The target is a response regulator receiver protein from the Terrabacteria group.

Target sequence: MLVPNHSPLILVVEDAPDNQVLVEQVFQDSGYQVTCIQDGQAALDWLETNHPNLILLDLSLPEIDGWEVARQLKASDRTAQIPIIAVTAHAMKGDKESAIASGCDDYLTKPLDIDLLEACVKLWLDKQWEEDS

Starting antibody Fv, numbered sequentially along each chain: VH: QVQLQESGAELMKPGASVKLSCKTSGYTFRNYDIEWLKQRPGHGLEWVGEIREVLGIAKYNEKFKGRATFTADTSSNMAYMQLSSLTTEDSAIYYCARDDFRPGELTIYWGQGTSVTVSS VL: DIVMTQSPSSLSVSAGEKVTLSCKSSQSLYSDYPGGNALAWYQQKPGQAPKLLIYGASKRASGVPDRFTGSGSGTDFTLTISSVQAEDLAVYYCQNRYGDPETFGAGTKLELK

Computed backbone of the complex, before any changes:
Amino acid sequence: MLVPNHSPLILVVEDAPDNQVLVEQVFQDSGYQVTCIQDGQAALDWLETNHPNLILLDLSLPEIDGWEVARQLKASDRTAQIPIIAVTAHAMKGDKESAIASGCDDYLTKPLDIDLLEACVKLWLDKQWEEDS
Amino acid sequence: QVQLQESGAELMKPGASVKLSCKTSGYTFRNYDIEWLKQRPGHGLEWVGEIREVLGIAKYNEKFKGRATFTADTSSNMAYMQLSSLTTEDSAIYYCARDDFRPGELTIYWGQGTSVTVSS
Amino acid sequence: DIVMTQSPSSLSVSAGEKVTLSCKSSQSLYSDYPGGNALAWYQQKPGQAPKLLIYGASKRASGVPDRFTGSGSGTDFTLTISSVQAEDLAVYYCQNRYGDPETFGAGTKLELK
Repeated sequence: MLVPNHSPLILVVEDAPDNQVLVEQVFQDSGYQVTCIQDGQAALDWLETNHPNLILLDLSLPEIDGWEVARQLKASDRTAQIPIIAVTAHAMKGDKESAIASGCDDYLTKPLDIDLLEACVKLWLDKQWEEDS
Repeated sequence: QVQLQESGAELMKPGASVKLSCKTSGYTFRNYDIEWLKQRPGHGLEWVGEIREVLGIAKYNEKFKGRATFTADTSSNMAYMQLSSLTTEDSAIYYCARDDFRPGELTIYWGQGTSVTVSS
Repeated sequence: DIVMTQSPSSLSVSAGEKVTLSCKSSQSLYSDYPGGNALAWYQQKPGQAPKLLIYGASKRASGVPDRFTGSGSGTDFTLTISSVQAEDLAVYYCQNRYGDPETFGAGTKLELK
């Protein structure tokens, strides 16, 4: 069986097993390839030799590595174009603005709504870039 | 250039409903929220709520819950606010604003405002 | 709702003076994630829509002159205009962008003597 060359690859950075299982099932059922990694440094190491189409980045990790991951990826020409969707445990609008300020492209709140997760990922995978000039 | 054009002034009776529109021109980028704000003479600004129209997610200020409804038509770049059960306290200028989320910056585009007058 | 308290309610100054506007929130606007305060400042001239000056408590919006500086964190925030110009005559609002609902202060009216 041939795997389509254009099947999107999603990197999921999440340390909670229940969330990993949920997200993995949702994305596989949608036809996406998924790699789950538990911490920010491991994600950065993986990104040295791999190029996902989208990153789902849990900012509720116990350290600040999630924010630093976003900043580093957006500072590097090689990875700056990869969409980053932040996942946060905090539902306040201010948490959204903090995620965007760190370089994330969008955000979702926990607990993850499956329909919103699918819609948000599809939006960013299908996104047309705004013309700069 | 991005521009927001709001619908024209409305003169309404108490108890009626009004539907205001907000048209964006200038580009089609879809990562944005449309916010609606109310400003009464002699009072400050009030947030009515917002819609992330591509996802269909709306949030409303509790003061307007059940009376305000946000909708959108992304194919025409139109956003709408319907406000029902009008009272004289709903007399105000209503703004739409478009919050564009780009990494590392916030840009807000404003409509010119729509005056709604509710009088018995 | 988070209550935003602005002071003074009005201020009359001479061109070239330094002015400081205060905004206090009833709850912290600081996010635990990457050190942001979800506080914005707006300028509104008569007959016009508000214009964003400052977001994230201290980040200047595009096209806003350097004389506008936002500072503060948590519950106490300040907008400073280092040398007031005639075109700065307006009402200034602070906004909580942290909570649901977003809320605004009552505004500070800046007048030129």

All structures and binding outcomes here are computed predictions, not assay results.

Problem: Heavy-chain R102 grazes target I100, and light-chain K59 has no steady contact. What would you expect R to Q at position 102 and K to R at position 59 to do to binding?

Solution: Probably nothing, so the starting sequence remains the working design. Heavy-chain Q102 also grazes I100, suggesting that the charge matters little here.

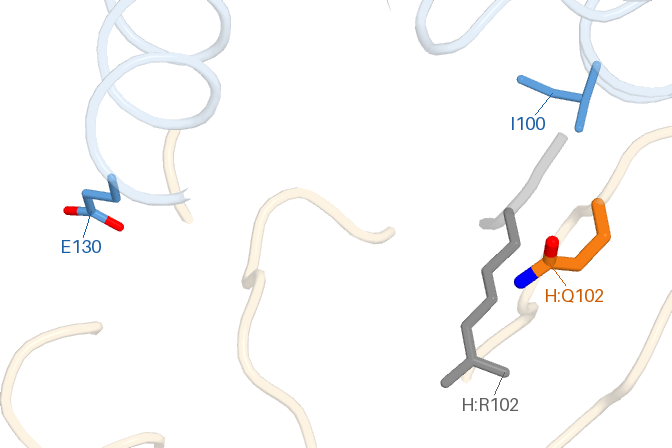
Heavy-chain R to Q at position 102 (old side chain gray, new orange), with target I100 and E130 (blue). The close-ups each come from a single predicted structure, whose polar contacts are dashed; a bond that most other predictions lack is treated as absent in the text.

Problem: Heavy-chain R52 forms a salt bridge with target D106, while heavy-chain K59 and G104 brush target A91 and A101. With R to K at position 52, K to Y at 59 and G to N at 104, does the binder become less sticky?

Solution: Yes, it is predicted to be far less sticky, and the changes are dropped. No reliable pose emerges, but lysine may lack the geometry with which arginine holds D106.

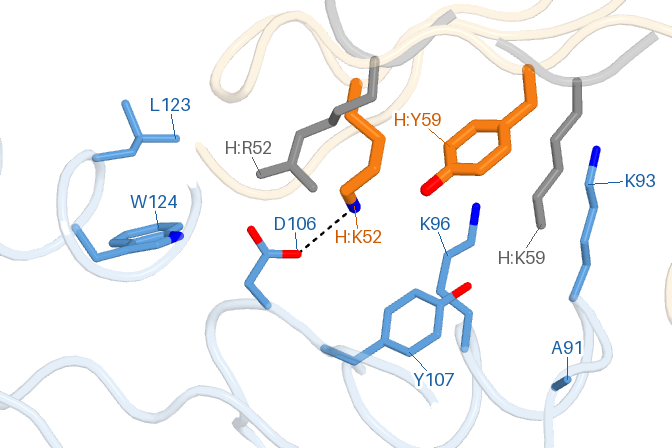
Heavy-chain R to K at position 52 and K to Y at 59, with target A91 and D106.

Problem: Heavy-chain L55 rests against target A119, light-chain P34 against target W67 and S98, and light-chain Y98 against target M92 and G94. Do L to M at position 55, P to T at 34 and Y to F at 98 strengthen or weaken binding?

Solution: They are predicted to weaken it and are discarded. The variant's placement is too uncertain to show why.

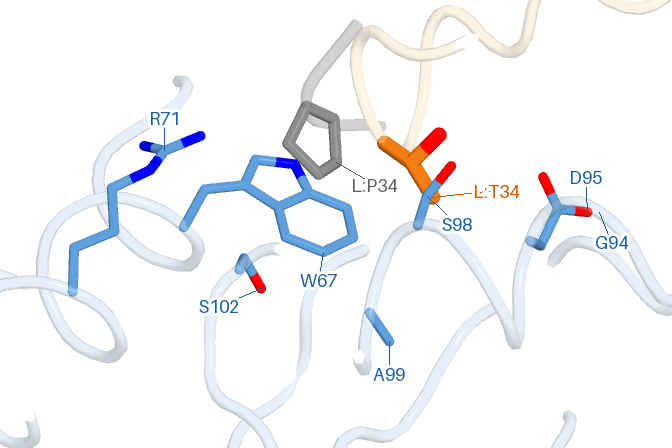
Light-chain P to T at position 34, overlaid on the working design's pose, with target W67 and S98.

Problem: Heavy-chain Y27 has no steady contact, whereas light-chain P34 meets target W67 and S98. Rate Y to F at position 27 with P to E at 34: helps, hurts, or neutral?

Solution: Hurts predicted binding, so neither is kept. Losing proline may loosen the first light-chain loop, though no dependable pose confirms this.

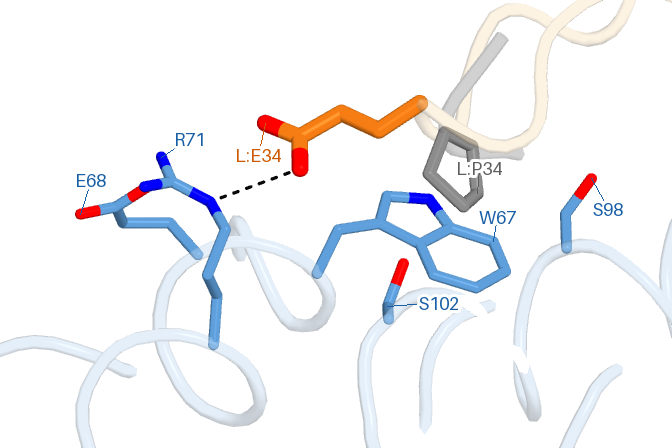
Light-chain P to E at position 34, with target W67 and S98.

Problem: Heavy-chain N31 hydrogen-bonds to target D105's backbone, heavy-chain D99 grazes target K93, and light-chain S31 hydrogen-bonds to target D95. With heavy-chain N to F at position 31 and D to Q at 99, plus light-chain S to E at 31, is binding tighter?

Solution: No, it is computed to be looser, and the variant is dropped. Its pose is unclear, but phenylalanine lacks asparagine's hydrogen-bonding amide, and glutamate might repel D95.

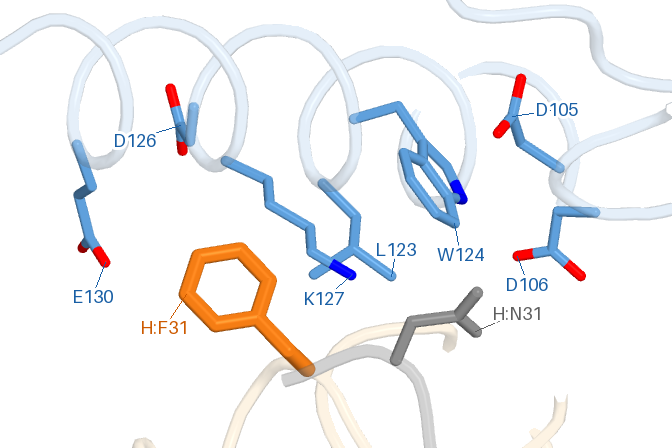
Heavy-chain N to F at position 31, with target D105 and W124.

Problem: Light-chain Y33 lies against target L59, W67 and H90 and hydrogen-bonds to S60 and S98; heavy-chain R102 skims target I100. Does Y to V at position 33 with R to M at 102 weaken or strengthen the grip?

Solution: Neither; the modelled grip is essentially unchanged, and the working design stays. Heavy-chain M102 has no steady contact. Light-chain V33 keeps only the backbone bond to target S98, suggesting the ring is dispensable.

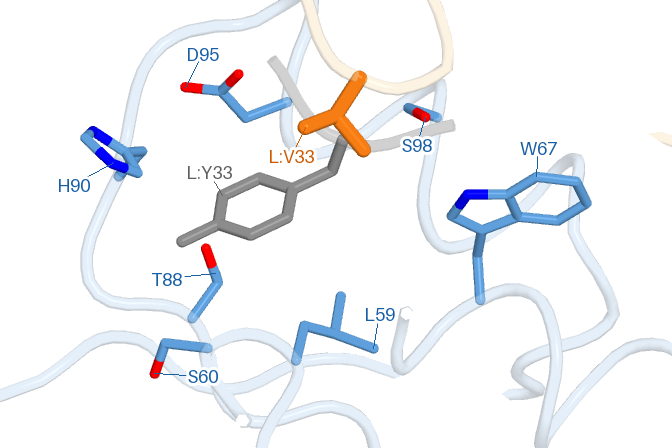
Light-chain Y to V at position 33, with target W67, H90 and S98.

Problem: Heavy-chain V54 contacts target L123, light-chain K59 has no steady partner, and light-chain Y98 bonds backbone to backbone with target K93 and G94. What should V to M at position 54, K to F at 59 and Y to H at 98 do to binding?

Solution: They are expected to weaken it greatly and are discarded. Disturbed packing at position 54 or 98 is plausible, but the pose is unresolved.

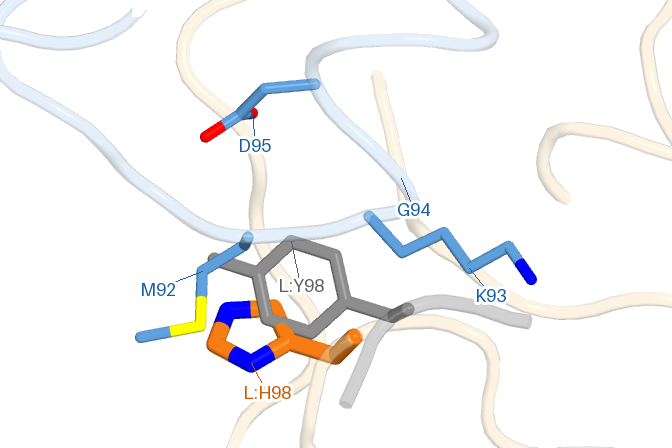
Light-chain Y to H at position 98, with target M92, K93 and G94.

Problem: Heavy-chain R52 pairs with target D106, while light-chain G36 and K59 lack steady contacts. With R to F at position 52, G to S at 36 and K to V at 59, is the binder less sticky?

Solution: Yes, far less sticky in the prediction, and nothing is kept. No trustworthy pose results, but both variants replacing R52 fare badly, suggesting its salt bridge matters.

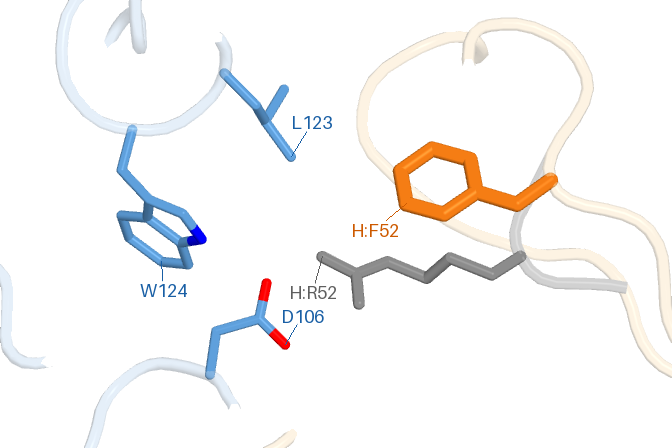
Heavy-chain R to F at position 52, overlaid on the working design's pose, with target D106.

Problem: Heavy-chain N31 bonds to target D105's backbone; heavy-chain Y27 and light-chain K59 touch nothing consistently. Do N to K at position 31, Y to N at 27 and K to V at 59 strengthen or weaken binding?

Solution: Neither; predicted binding stays about the same, and the working design stands. Only heavy-chain K31 makes contact, leaning on target W124, which may offset the lost bond. Light-chain V59 seems tolerated, further implicating heavy-chain R52 in the previous step.

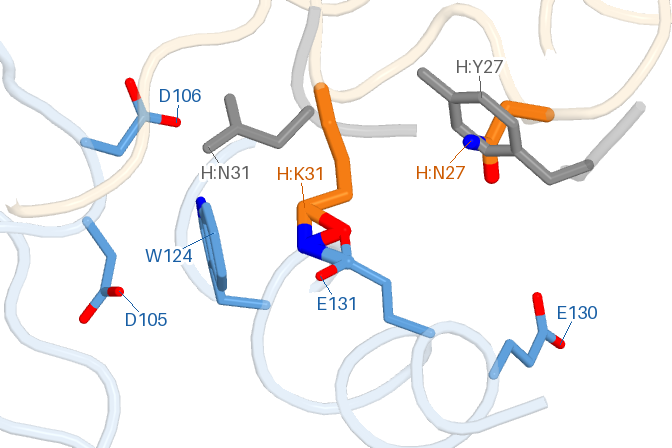
Heavy-chain N to K at position 31 and Y to N at 27, with target D105 and W124.

Problem: Heavy-chain E105 lacks a steady partner, and light-chain P34 sits against target W67 and S98. Rate E to D at position 105 with P to Y at 34: helps, hurts, or neutral?

Solution: Hurts predicted binding badly, so both are dropped. The pose is uncertain. Every replacement of P34 accompanies a loss, hinting that proline shapes this loop, though none is tested alone.

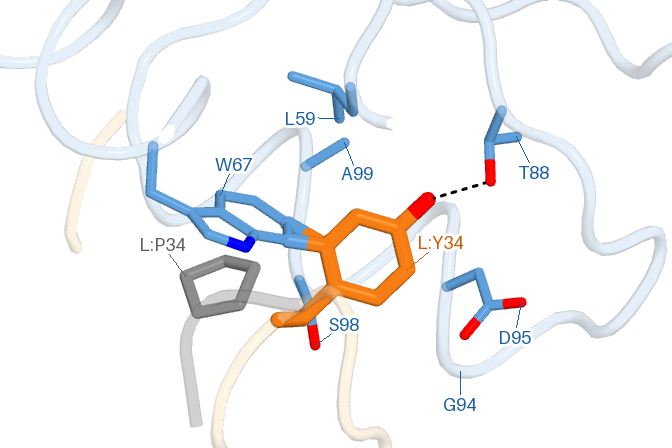
Light-chain P to Y at position 34, with target W67 and S98.

Problem: Light-chain R97 and E102 form salt bridges with target E97 and K93, respectively; heavy-chain R102 grazes target I100. With light-chain R to S at position 97 and E to S at 102, plus heavy-chain R to W at 102, is binding tighter?

Solution: No, it is predicted to be much looser, and the variant is discarded. It cannot be placed reliably, but serine's inability to form salt bridges is a likely cause.

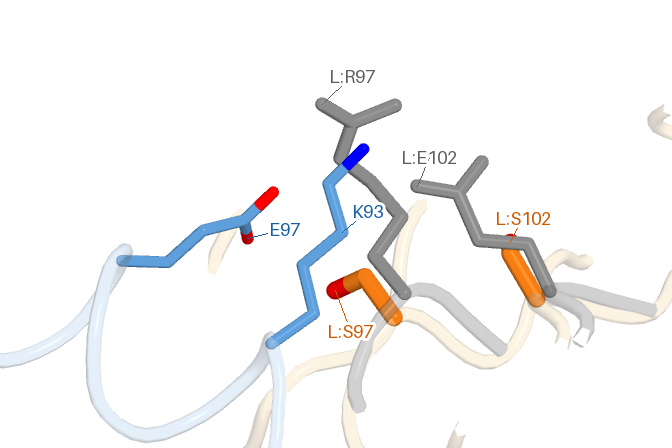
Light-chain R to S at position 97 and E to S at 102, overlaid on the working design's pose, with target K93 and E97.

Problem: Heavy-chain E50 pairs with target K93, heavy-chain F101 presses on target I100, and light-chain Y98 covers target M92 and G94. Do E to D at position 50, F to K at 101 and Y to S at 98 weaken or strengthen the grip?

Solution: They sharply weaken the modelled grip and are dropped. No clear pose emerges; a shorter acid and lost aromatic packing could each contribute.

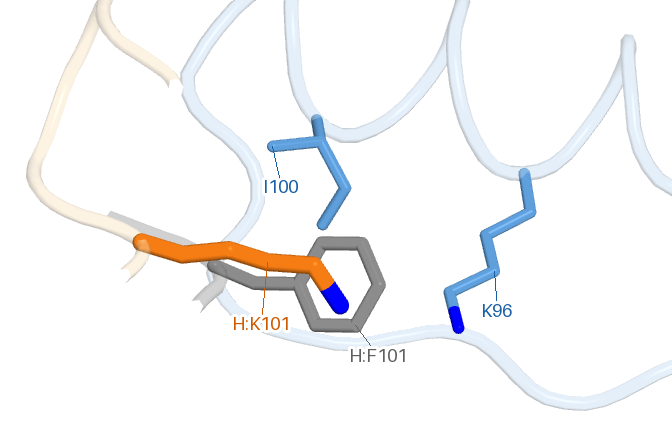
Heavy-chain F to K at position 101, overlaid on the working design's pose, with target K96 and I100.

Problem: Heavy-chain Y27 has no steady contact, light-chain Y33 meets target L59, S60, W67, H90 and S98, and light-chain A38 brushes target G94. What should Y to R at position 27, Y to H at 33 and A to N at 38 do to binding?

Solution: They are expected to strengthen it, and all join the working design. Light-chain H33 retains target W67 and S98, light-chain N38 brushes target G94 and E97, and heavy-chain R27 has no steady partner. Heavy-chain L55 gains target C120, light-chain P34 trades target W67 for A101, and light-chain S31 loses its bond to target D95. The interface may settle differently, but no single change can be credited.

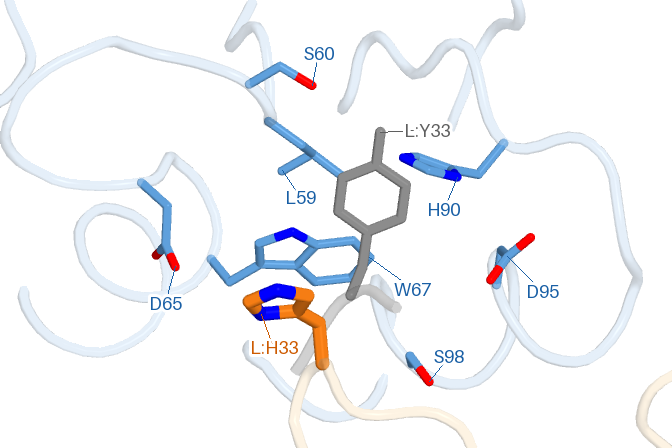
Light-chain Y to H at position 33, with target W67 and S98.

Problem: Heavy-chain G104 and L106 make no steady contacts in this working design. With G to F at position 104 and L to R at 106, does the binder become less sticky?

Solution: No, it is predicted to become stickier, and both are kept. Heavy-chain R106 forms a salt bridge with target E97, a plausible cause, although heavy-chain F104 could help without touching the target. Heavy-chain N31 gains contact with target D105 and D106, and heavy-chain R52 with target Y107, while heavy-chain D99 loses a salt bridge to target K93.

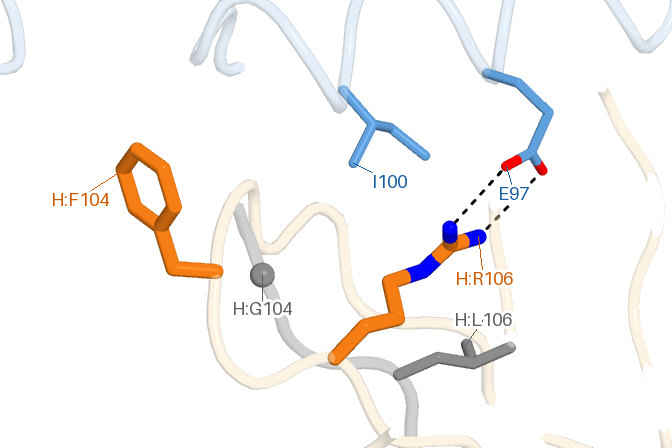
Heavy-chain L to R at position 106 and G to F at 104, with target E97 and I100.

Problem: Light-chain S31 now only skims target G94 and S98. Does S to N at position 31 strengthen or weaken binding?

Solution: It is predicted to strengthen it and is kept. Light-chain N31 hydrogen-bonds to target S98 and the G94 backbone, although light-chain P34 loses its packing against S98. The longer amide probably reaches partners that serine cannot.

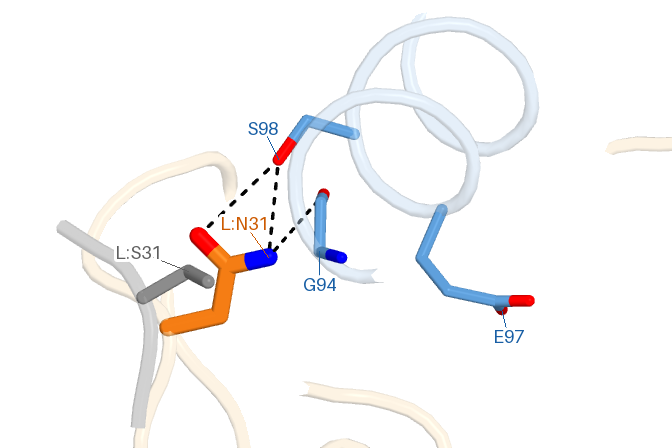
Light-chain S to N at position 31, with target G94 and S98.

The best design, combining the last three steps, is: VH: QVQLQESGAELMKPGASVKLSCKTSGRTFRNYDIEWLKQRPGHGLEWVGEIREVLGIAKYNEKFKGRATFTADTSSNMAYMQLSSLTTEDSAIYYCARDDFRPFERTIYWGQGTSVTVSS VL: DIVMTQSPSSLSVSAGEKVTLSCKSSQSLYNDHPGGNNLAWYQQKPGQAPKLLIYGASKRASGVPDRFTGSGSGTDFTLTISSVQAEDLAVYYCQNRYGDPETFGAGTKLELK

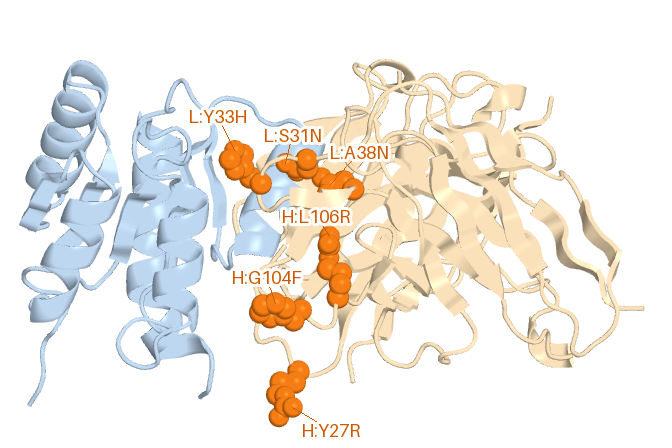
The final complex, with the target pale blue, the binder pale orange and changed side chains as orange spheres.

This design is predicted to bind far better than the start, with moderate confidence in its interface. The predictions favor complementary charges: acids at heavy-chain 33, 35, 50 and 99 and light-chain 102 around target K93 and K96, arginine at heavy-chain 52 for target D106, and arginines at heavy-chain 106 and light-chain 97 for target E97.

They also favor nonpolar heavy-chain V54, L55 and I57 along the target helix spanning L116 to L123, and aromatic heavy-chain F101 against target I100 and Y107. Light-chain 31 suits an amide, while light-chain 33 accepts several side chains.

Avoid replacing heavy-chain R52 or light-chain P34 and Y98, or removing the light-chain salt bridges. All such variants have weaker predicted binding, although each carries several changes at once.